Side-chain substitutions in a nanobody against SUKH-1

The target is the SMI1/KNR4 family protein SUKH-1, from Actinomycetes.

Target sequence: MLTDDWLVEWATLLDGATARALRDVVSTYPFEAGEHRIGPATPTADLDGLPPWLPPDLVALHRAVGPVSLPDIGNGWFLHPAADVHTEPDRIADPFEAAVVVFGGDGGGDLYALTLDDGRVLRLADASYLGGVYEGPGIQVVADDLRDFLERLLRAVEAFGDRGRIVGL

Starting nanobody, numbered sequentially: QVQLQESGGGLVQAGGSLRLSCAASGYPIKYYVVGWYRQAPGKEREFVAAINRGGKTKYADSVKGRFTISRDNAKNTVYLQMNSLKPEDTAVYYCAALQYGNGDNDYWGQGTQVTVSS

Co-folded model of the target and the binder:
């Protein structure tokens, strides 16, 4: 279970790692930098509008941190704003059946979702989507829970800033 | 880390066309901004074209309208279609997987020769 104190500290560490990663821009890069943002935390009025089925840890993430957009760090990392949450859960149909909520994505177009039954994190790699249903052979579990996922994300941002390594989650 | 290999170079007469390929292995190319650069003998390497993850493109003025960069992430490959080739396009062409921020670890292919005869 995620506490507000843990999430605020995580966001502070992420912000510092992001700043370090962006300090030494290589002049051969042909495009302008995207906007990098962490937060702001989701206002209470908007939290009250979230579906009641939303996992408590995801609600805590929106409450304590809010959206994250790191378009130029590693693979590009995004934690979606509360407003993007669908009113009904999405589903995985193949390779296994699960009810899920998508909460983030990366710069290559893969999405990340929490399973509603046990809170695991799935990567929806190159998945097809039709009528609320994701499927594809690239769908796989990548973290035990949201906390594990957030720890992996911080490590990936730190690794990029340390040596420019792109690491997956 | 990604490894890059260029192919598709060769000898062509002025006005002709070539299609260069930049095949990636070791990591998905979809996570990189990819650029094509070229270097003629005795000259510094110069920018030719780039494509970002979302498909936005950029071109050097000298190749606009003649060259087209594209990506096929399913094949892990980036292409440079070169039309209306001129002798001044003669160079070794390199593809690069590029990073923004403090990364010094741009990844470069070994290059492919393009020679345009008049």
């Amino acid at each position: 279970m995620l506490t507000d104190d843990w999430l605020v500290e995580w966001a502070t560490l992420l912000d510092g790692a992001t700043a370090r990663a962006l300090r030494d821009v290589v002049s051969t890069y042909p495009f302008e930098a995207g906007e990098h943002r962490i937060g702001p935390a989701t206002p209470t009025a908007d939290l009250d509008g979230l579906p009641p089925w939303l996992p408590p840890d995801l609600v805590a993430l929106h409450r304590a941190v809010g959206p994250v957009s790191l378009p130029d760090i590693g693979n590009g990392w995004f934690l979606h704003p509360a407003a993007d949450v669908h009113t009904e859960p999405d589903r995985i149909a193949d390779p296994f059946e699960a009810a899920v909520v998508v909460f983030g994505g990366d710069g290559g177009g893969d999405l990340y979702a929490l399973t509603l039954d046990d809170g695991r994190v799935l990567r929806l790699a190159d998945a097809s989507y039709l009528g609320g249903v994701y499927e594809g052979p690239g769908i796989q579990v990548v973290a035990d829970d949201l906390r594990d996922f957030l720890e992996r994300l911080l490590r990936a941002v730190e690794a990029f800033g340390d040596r420019g390594r792109i690491v997956g989650l | 880390q990604v490894q890059l290999q260029e192919s598709g170079g060769g000898l062509v007469q002025a006005g002709g066309s070539l299609r260069l390929s930049c095949a990636a292995s070791g990591y998905p190319i979809k996570y990189y901004v990819v650029g094509w650069y070229r270097q003629a003998p005795g000259k510094e390497r110069e920018f030719v074209a780039a494509i970002n993850r979302g498909g936005k493109t950029k071109y050097a003025d000298s190749v606009k309208g003649r060259f087209t960069i594209s990506r096929d992430n399913a094949k892990n490959t980036v292409y440079l279609q070169m039309n209306s080739l001129k002798p001044e396009d003669t160079a070794v062409y390199y593809c690069a997987a590029l990073q923004y921020g403090n990364g010094d670890n741009d990844y470069w292919g070994q290059g492919t020769q393009v020679t345009v005869s008049s």

All structures and effects described here are computed predictions that no experiment has verified.

Q: Y31, in the binder's CDR1, packs against target N75, D106 and G108 and hydrogen-bonds to target D106, D110 and R123. What does Y31G do?

A: The predicted effect is about neutral, and the starting sequence remains the working design. Glycine only grazes the target, but binder Y32 and Q99 gain contacts with target N75, which may compensate.

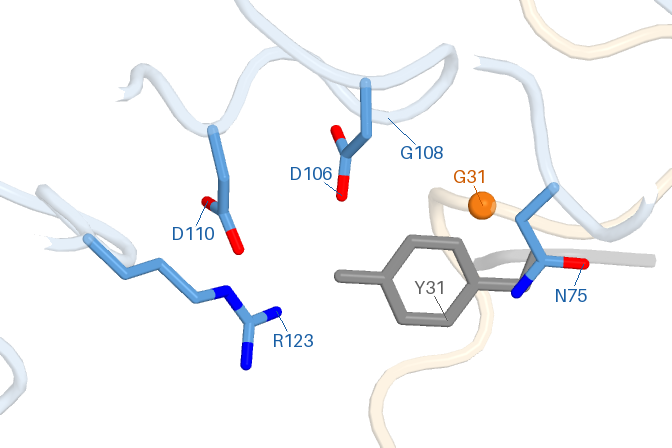
Y31G beside target N75, D106, G108, D110 and R123, with the old side chain gray, the new one orange and target residues blue. In every panel, a dashed line is a polar contact in that particular model; the text counts only contacts that most of the models share.

Q: Binder V33, also in CDR1, rests on the target loop residues Y29, P30 and F31. How does V33A fare?

A: It ranks about the same and is not kept. Alanine still reaches target Y29 and F31, which may suffice, although the contact with target P30 and three hydrogen bonds elsewhere disappear.

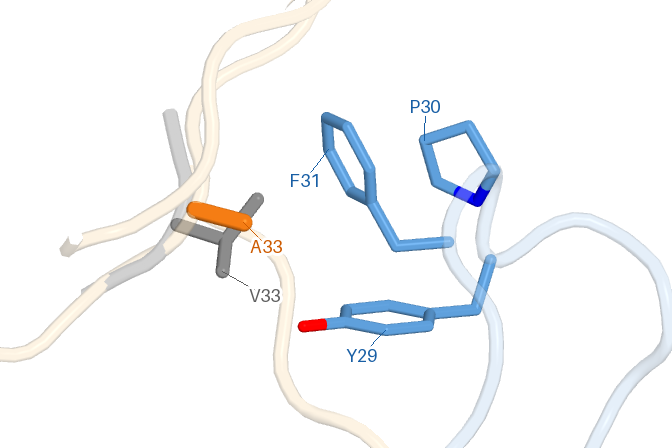
V33A with target Y29, P30 and F31.

Q: In the binder's CDR3, L98 packs on target Y29 and P30, Q99 touches target F160, G164 and I166, and G101 and N102 form backbone hydrogen bonds with target V26 and D24. What about L98F/Q99P/G101P/N102L?

A: This candidate is predicted to bind much more weakly. Binder F98 still packs and P101 finds new partners, but the bonds to target D24, V26 and G164 are gone. Prolines restrict the backbone and lack its amide hydrogen, so they may distort CDR3, though no substitution is tested alone.

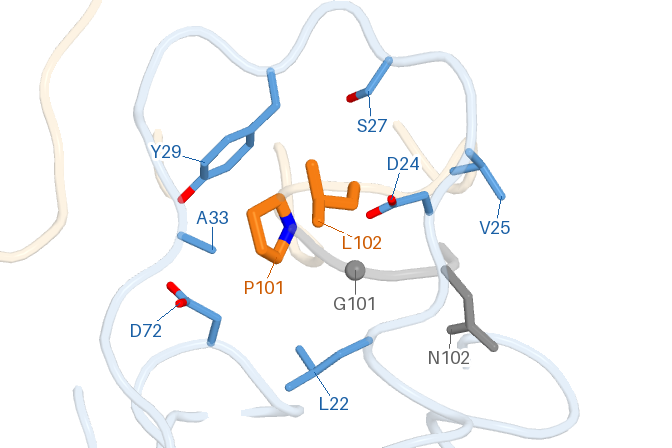
N102L and G101P near target D24, S27, Y29 and D72, with the old binder overlaid on the new pose.

Q: Binder K30 packs on target G108 and forms salt bridges with target D110 and D126, while binder G101 pairs with the backbone of target V26. What follows from K30E/G101A?

A: The predicted effect is strongly negative, and the model cannot place the binder reliably. Glutamate could repel the two aspartates, and alanine could crowd the backbone pairing. Either or both may be responsible.

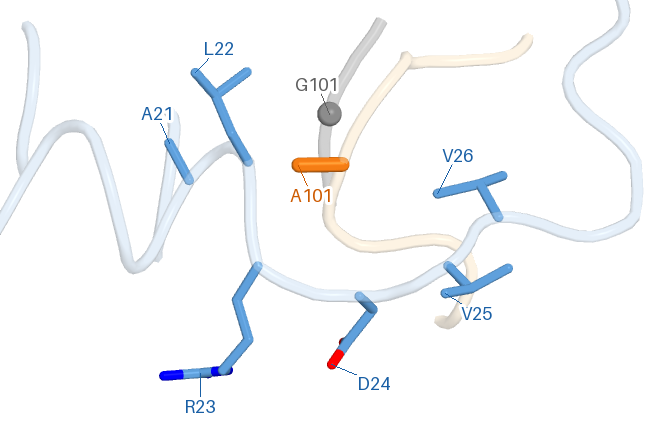
G101A beside the target stretch from A21 to V26.

Q: Binder K30 holds those salt bridges, and I51 in CDR2 only brushes target F31. What happens with K30P/I51F?

A: The candidate ranks far lower. Proline still packs on target G108 but forms no salt bridge, and binder F51 remains peripheral. The missing charge is a plausible cause, although the paired change leaves that open.

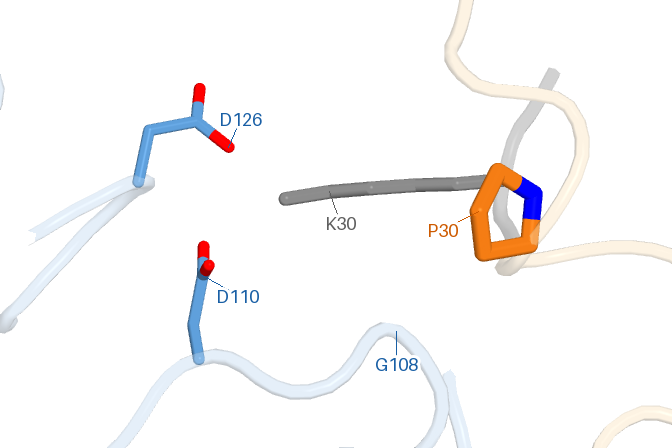
K30P with target G108, D110 and D126.

Q: N105, in the binder's CDR3, hydrogen-bonds to the backbone of target R163. Does N105Q matter?

A: Predicted binding is essentially unchanged, so the working design stays. The longer amide packs on target G164 instead, and binder G101 loses its bond to target V26. Neither original bond seems indispensable.

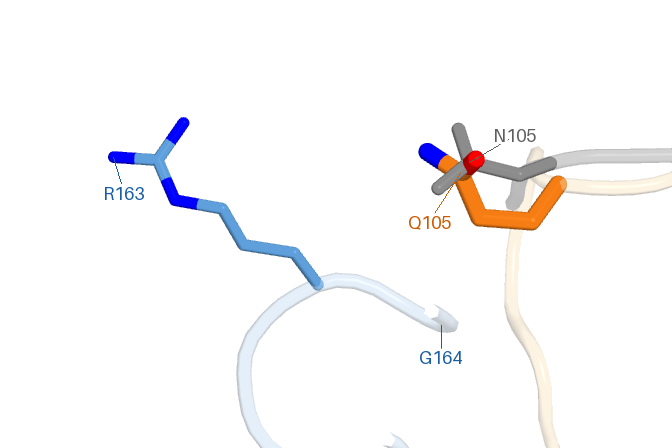
N105Q with target R163 and G164.

Q: Y100, in the binder's CDR3, sits among target L22, V25, Y29, A33 and D72. What is the effect of Y100N?

A: By the model, this candidate is far less likely to bind, and it has no dependable pose. A small polar amide probably cannot fill the largely hydrophobic pocket that the ring occupies.

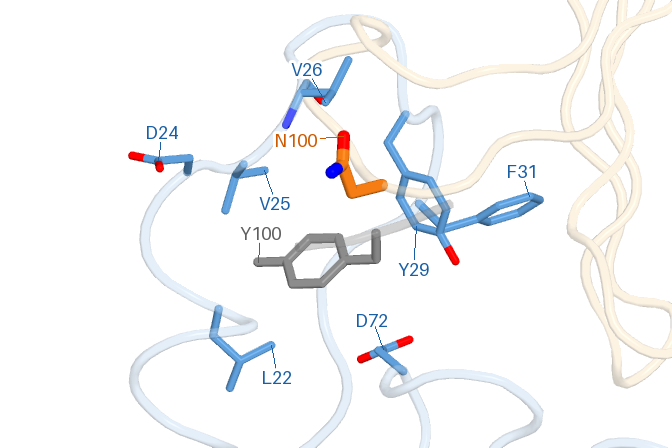
Y100N overlaid on the earlier pose, near target L22, V25, Y29 and D72.

Q: N52, in the binder's CDR2, lies against target F31. How does N52Y do?

A: It is predicted to impair binding severely, and the binder's placement becomes uncertain. Binder V33, A50, K56 and K58 also surround target F31, so there may be no room for another ring.

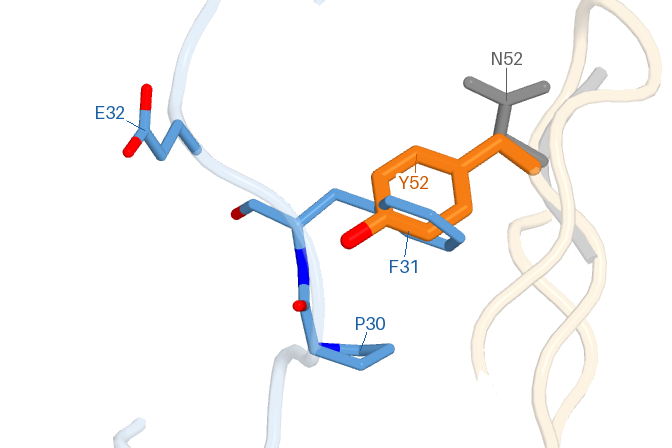
N52Y overlaid on the earlier pose, near target P30, F31 and E32.

Q: Binder Y32 packs on target I166, and R53 in CDR2 hydrogen-bonds to the backbone of target G74 and N75. What if both change along with the tyrosines facing target D110 and the pocket, in Y31R/Y32L/R53K/Y100S?

A: The candidate ranks far lower, with no trustworthy pose. Serine, like asparagine, would leave the pocket underfilled, but the other three substitutions may contribute.

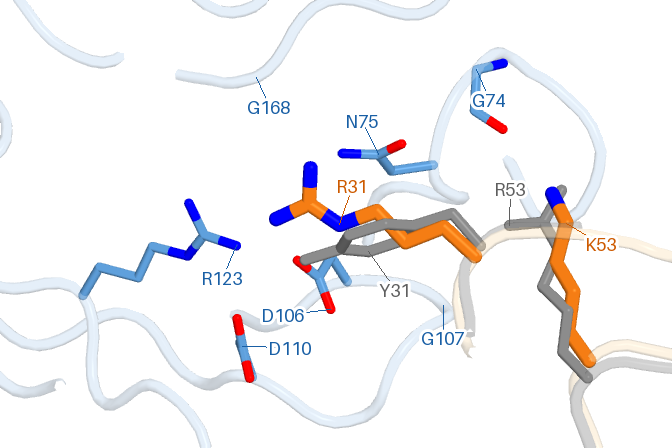
Y31R and R53K overlaid on the earlier pose, near target G74, N75, D106, D110 and R123.

Q: Binder Y32 touches target I166, V33 and K58 both meet target P30 and F31, and N105 bonds to target R163. What does Y32L/V33Y/K58R/N105V do?

A: Its predicted effect is strongly negative, and no clear binding mode emerges. Since alanine is tolerated at binder position 33, tyrosine may simply be too bulky there, though four simultaneous changes prevent a firm conclusion.

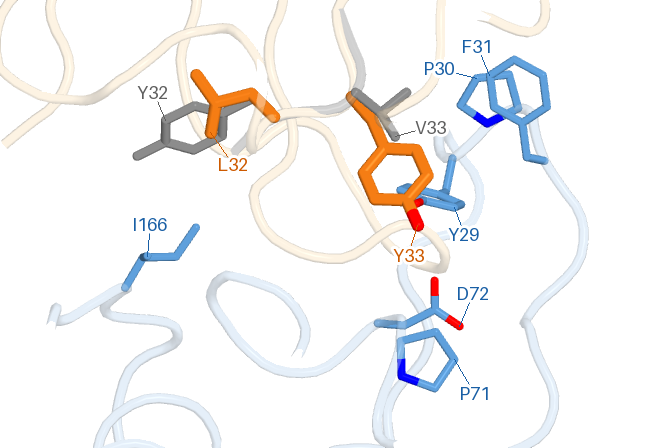
V33Y and Y32L overlaid on the earlier pose, near target Y29, P30, F31 and I166.

Q: Binder Y31 bonds to target D106, D110 and R123, and its neighbor Y32 leans on target I166. How does Y31L/Y32K compare?

A: It is predicted to bind much more weakly. The binder shifts, L31 makes no lasting contact, and K32 bonds to the backbone of target P71 and G74. Because Y31G is tolerated, losing that tyrosine's contacts is unlikely to be the whole explanation, and the shift may matter more.

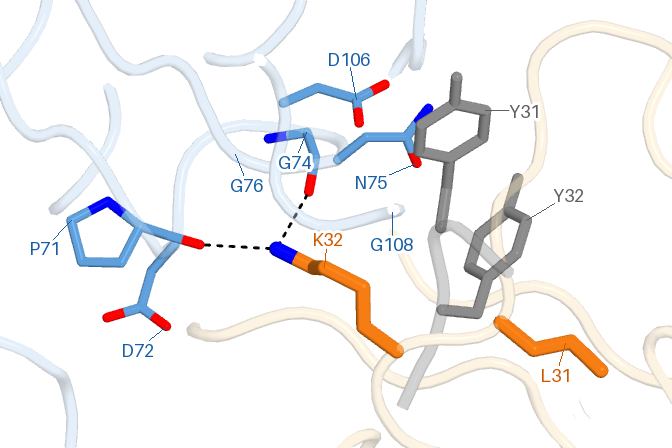
Y31L and Y32K with target P71, G74, N75, D106 and G108.

Q: Binder R53 grips target G74 and N75, L98 covers target Y29 and P30, and G101 and N102 follow the backbone at target V26 and D24. What comes of R53G/L98D/G101F/N102Y?

A: By the model, binding is far less likely, and the pose is unresolved. A charge against a nonpolar patch and two rings along a close backbone pairing could each be costly, as could removing the arginine.

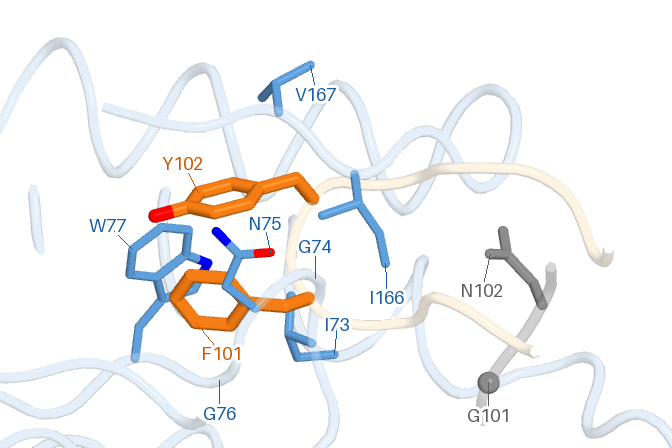
N102Y and G101F overlaid on the earlier pose, near target G74, N75, W77 and I166.

Q: Binder K30 pairs with target D110 and D126 while lying near the positively charged target R123. What does K30S do by itself?

A: It ranks far lower. Serine hydrogen-bonds to the backbone of target G108, but the salt bridges vanish, along with several CDR3 contacts. This isolated change suggests that the lysine's charge and reach matter, consistent with the glutamate and proline candidates.

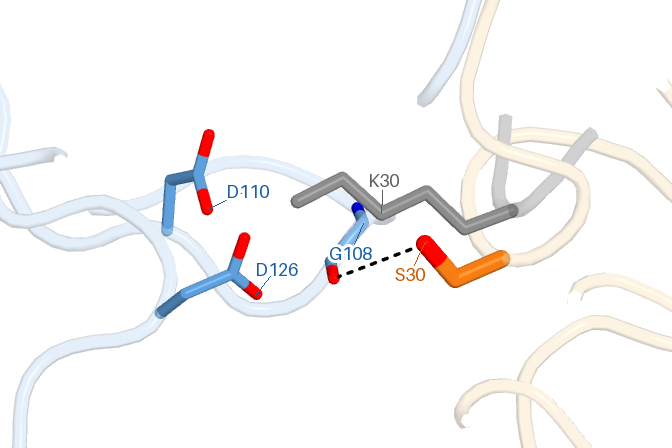
K30S with target G108, D110 and D126.

Q: Binder Y31 faces target D106 and D110, Y32 meets target I166, L98 covers target Y29 and P30, and N102 bonds to target D24. What about Y31D/Y32H/L98G/N102E?

A: The set is predicted to impair binding greatly, and the model settles on no convincing pose. Both new acids would sit near target aspartates, and glycine removes the leucine's packing, so several causes are possible.

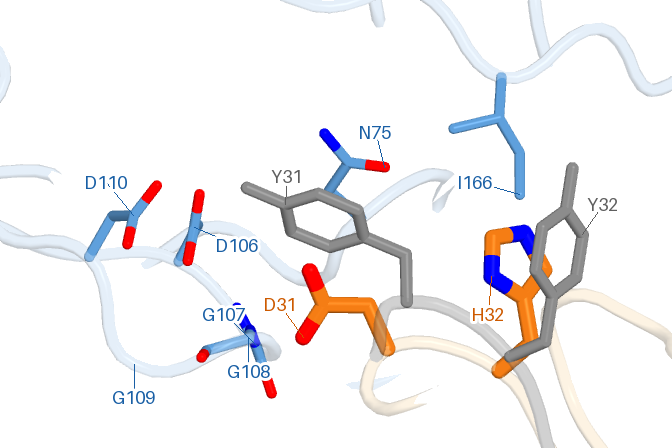
Y31D and Y32H overlaid on the earlier pose, near target N75, D106, D110 and I166.

Q: Binder R53 bonds to the backbone of target G74 and N75, and Y100 fills the pocket by target L22 and Y29. How does R53K/Y100F fare?

A: It is predicted to bind more tightly and becomes the working design. Lysine bonds to the backbone of target P71 and G74, while phenylalanine packs against target L22, Y29, A33 and D72. The pocket apparently needs the ring but not the hydroxyl, although the gain cannot be assigned to either substitution.

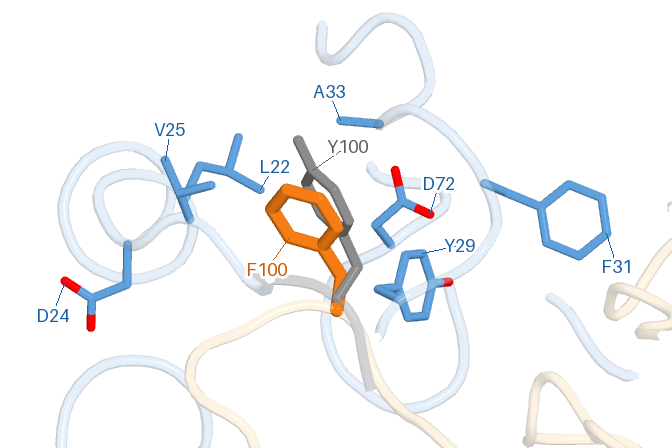
Y100F among target L22, V25, Y29, A33 and D72.

Q: D104, in the binder's CDR3, has no persistent contact with the target. What does adding D104E do?

A: The predicted effect is positive, and the substitution is carried forward. Glutamate only skims target R163 and G164, but binder Q99 gains a hydrogen bond to the backbone of target G74, and binder N105 now packs on target I166. The benefit may be indirect, through a better-seated CDR3.

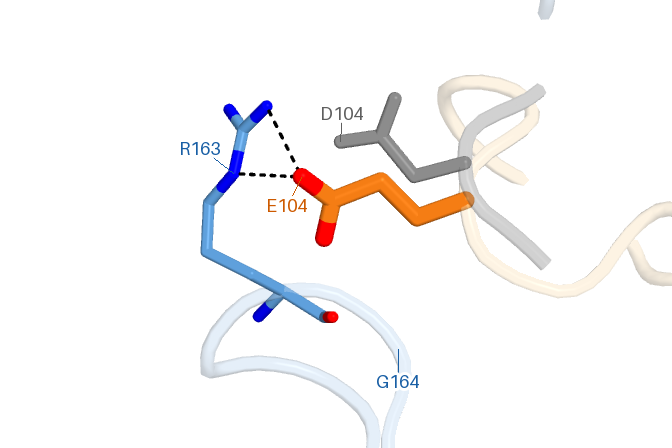
D104E with target R163 and G164.

Q: In the working design, Y27 in CDR1 bonds to target N75 and packs on target I166. Binder I51 grazes target F31, while binder N102 and D106 lightly touch the target loop between D24 and T28. What does Y27F/I51Q/N102P/D106N do?

A: This candidate ranks higher and becomes the working design. Binder F27 has no stable target contact and the other three stay marginal, so the contacts do not explain the gain.

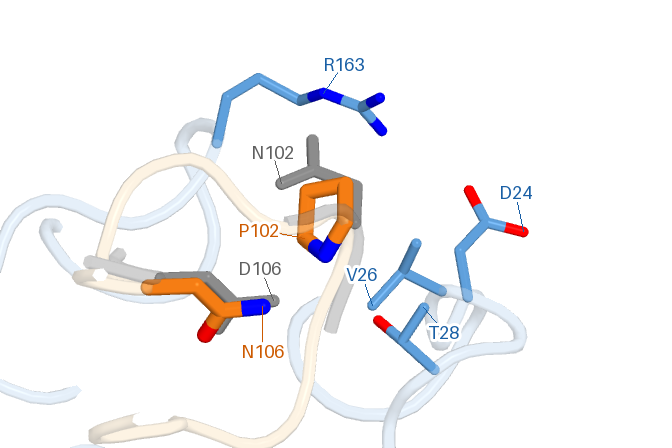
N102P and D106N with target D24, V26, T28 and R163.

That candidate is the best overall. It carries Y27F/I51Q/R53K/Y100F/N102P/D104E/D106N, ranks far higher than the start and has a confidently predicted interface.

Final sequence: QVQLQESGGGLVQAGGSLRLSCAASGFPIKYYVVGWYRQAPGKEREFVAAQNKGGKTKYADSVKGRFTISRDNAKNTVYLQMNSLKPEDTAVYYCAALQFGPGENNYWGQGTQVTVSS

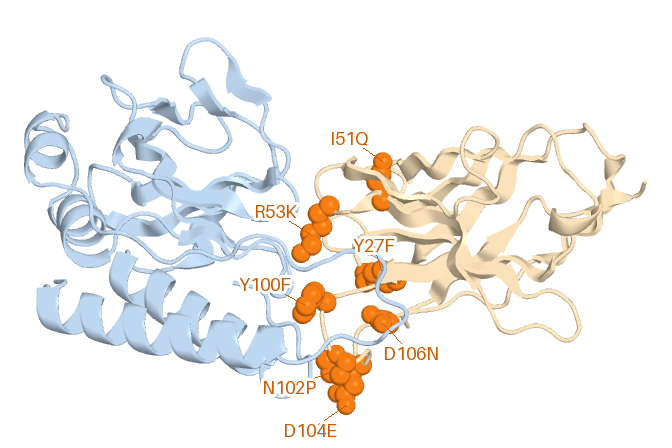
The whole final complex, with the target pale blue, the binder pale orange and side chains that differ from the start as orange spheres.

For this target, the predictions favor two anchors on the binder: a lysine at position 30 to pair with target D110, and an aromatic ring at 100 in the pocket lined by target L22, V25, Y29 and A33. Around target Y29, P30 and F31, they favor compact side chains at binder positions 33 and 52, with L98, K58 and the framework's F47 completing the cover. The best design also uses binder K53 and Q99 to bond to the backbone at target G74, and binder G101 to pair with target V26. Glutamate is preferred to aspartate at binder position 104, while Y31 is replaceable by glycine despite its many contacts.

The predictions argue against removing the positive charge at binder position 30, putting a small polar residue at 100 or adding a ring at 52. Less certainly, since these changes come only in combinations, they discourage bulk at binder positions 33 and 101, replacing Y32 or L98, and placing acids beside the target's aspartates.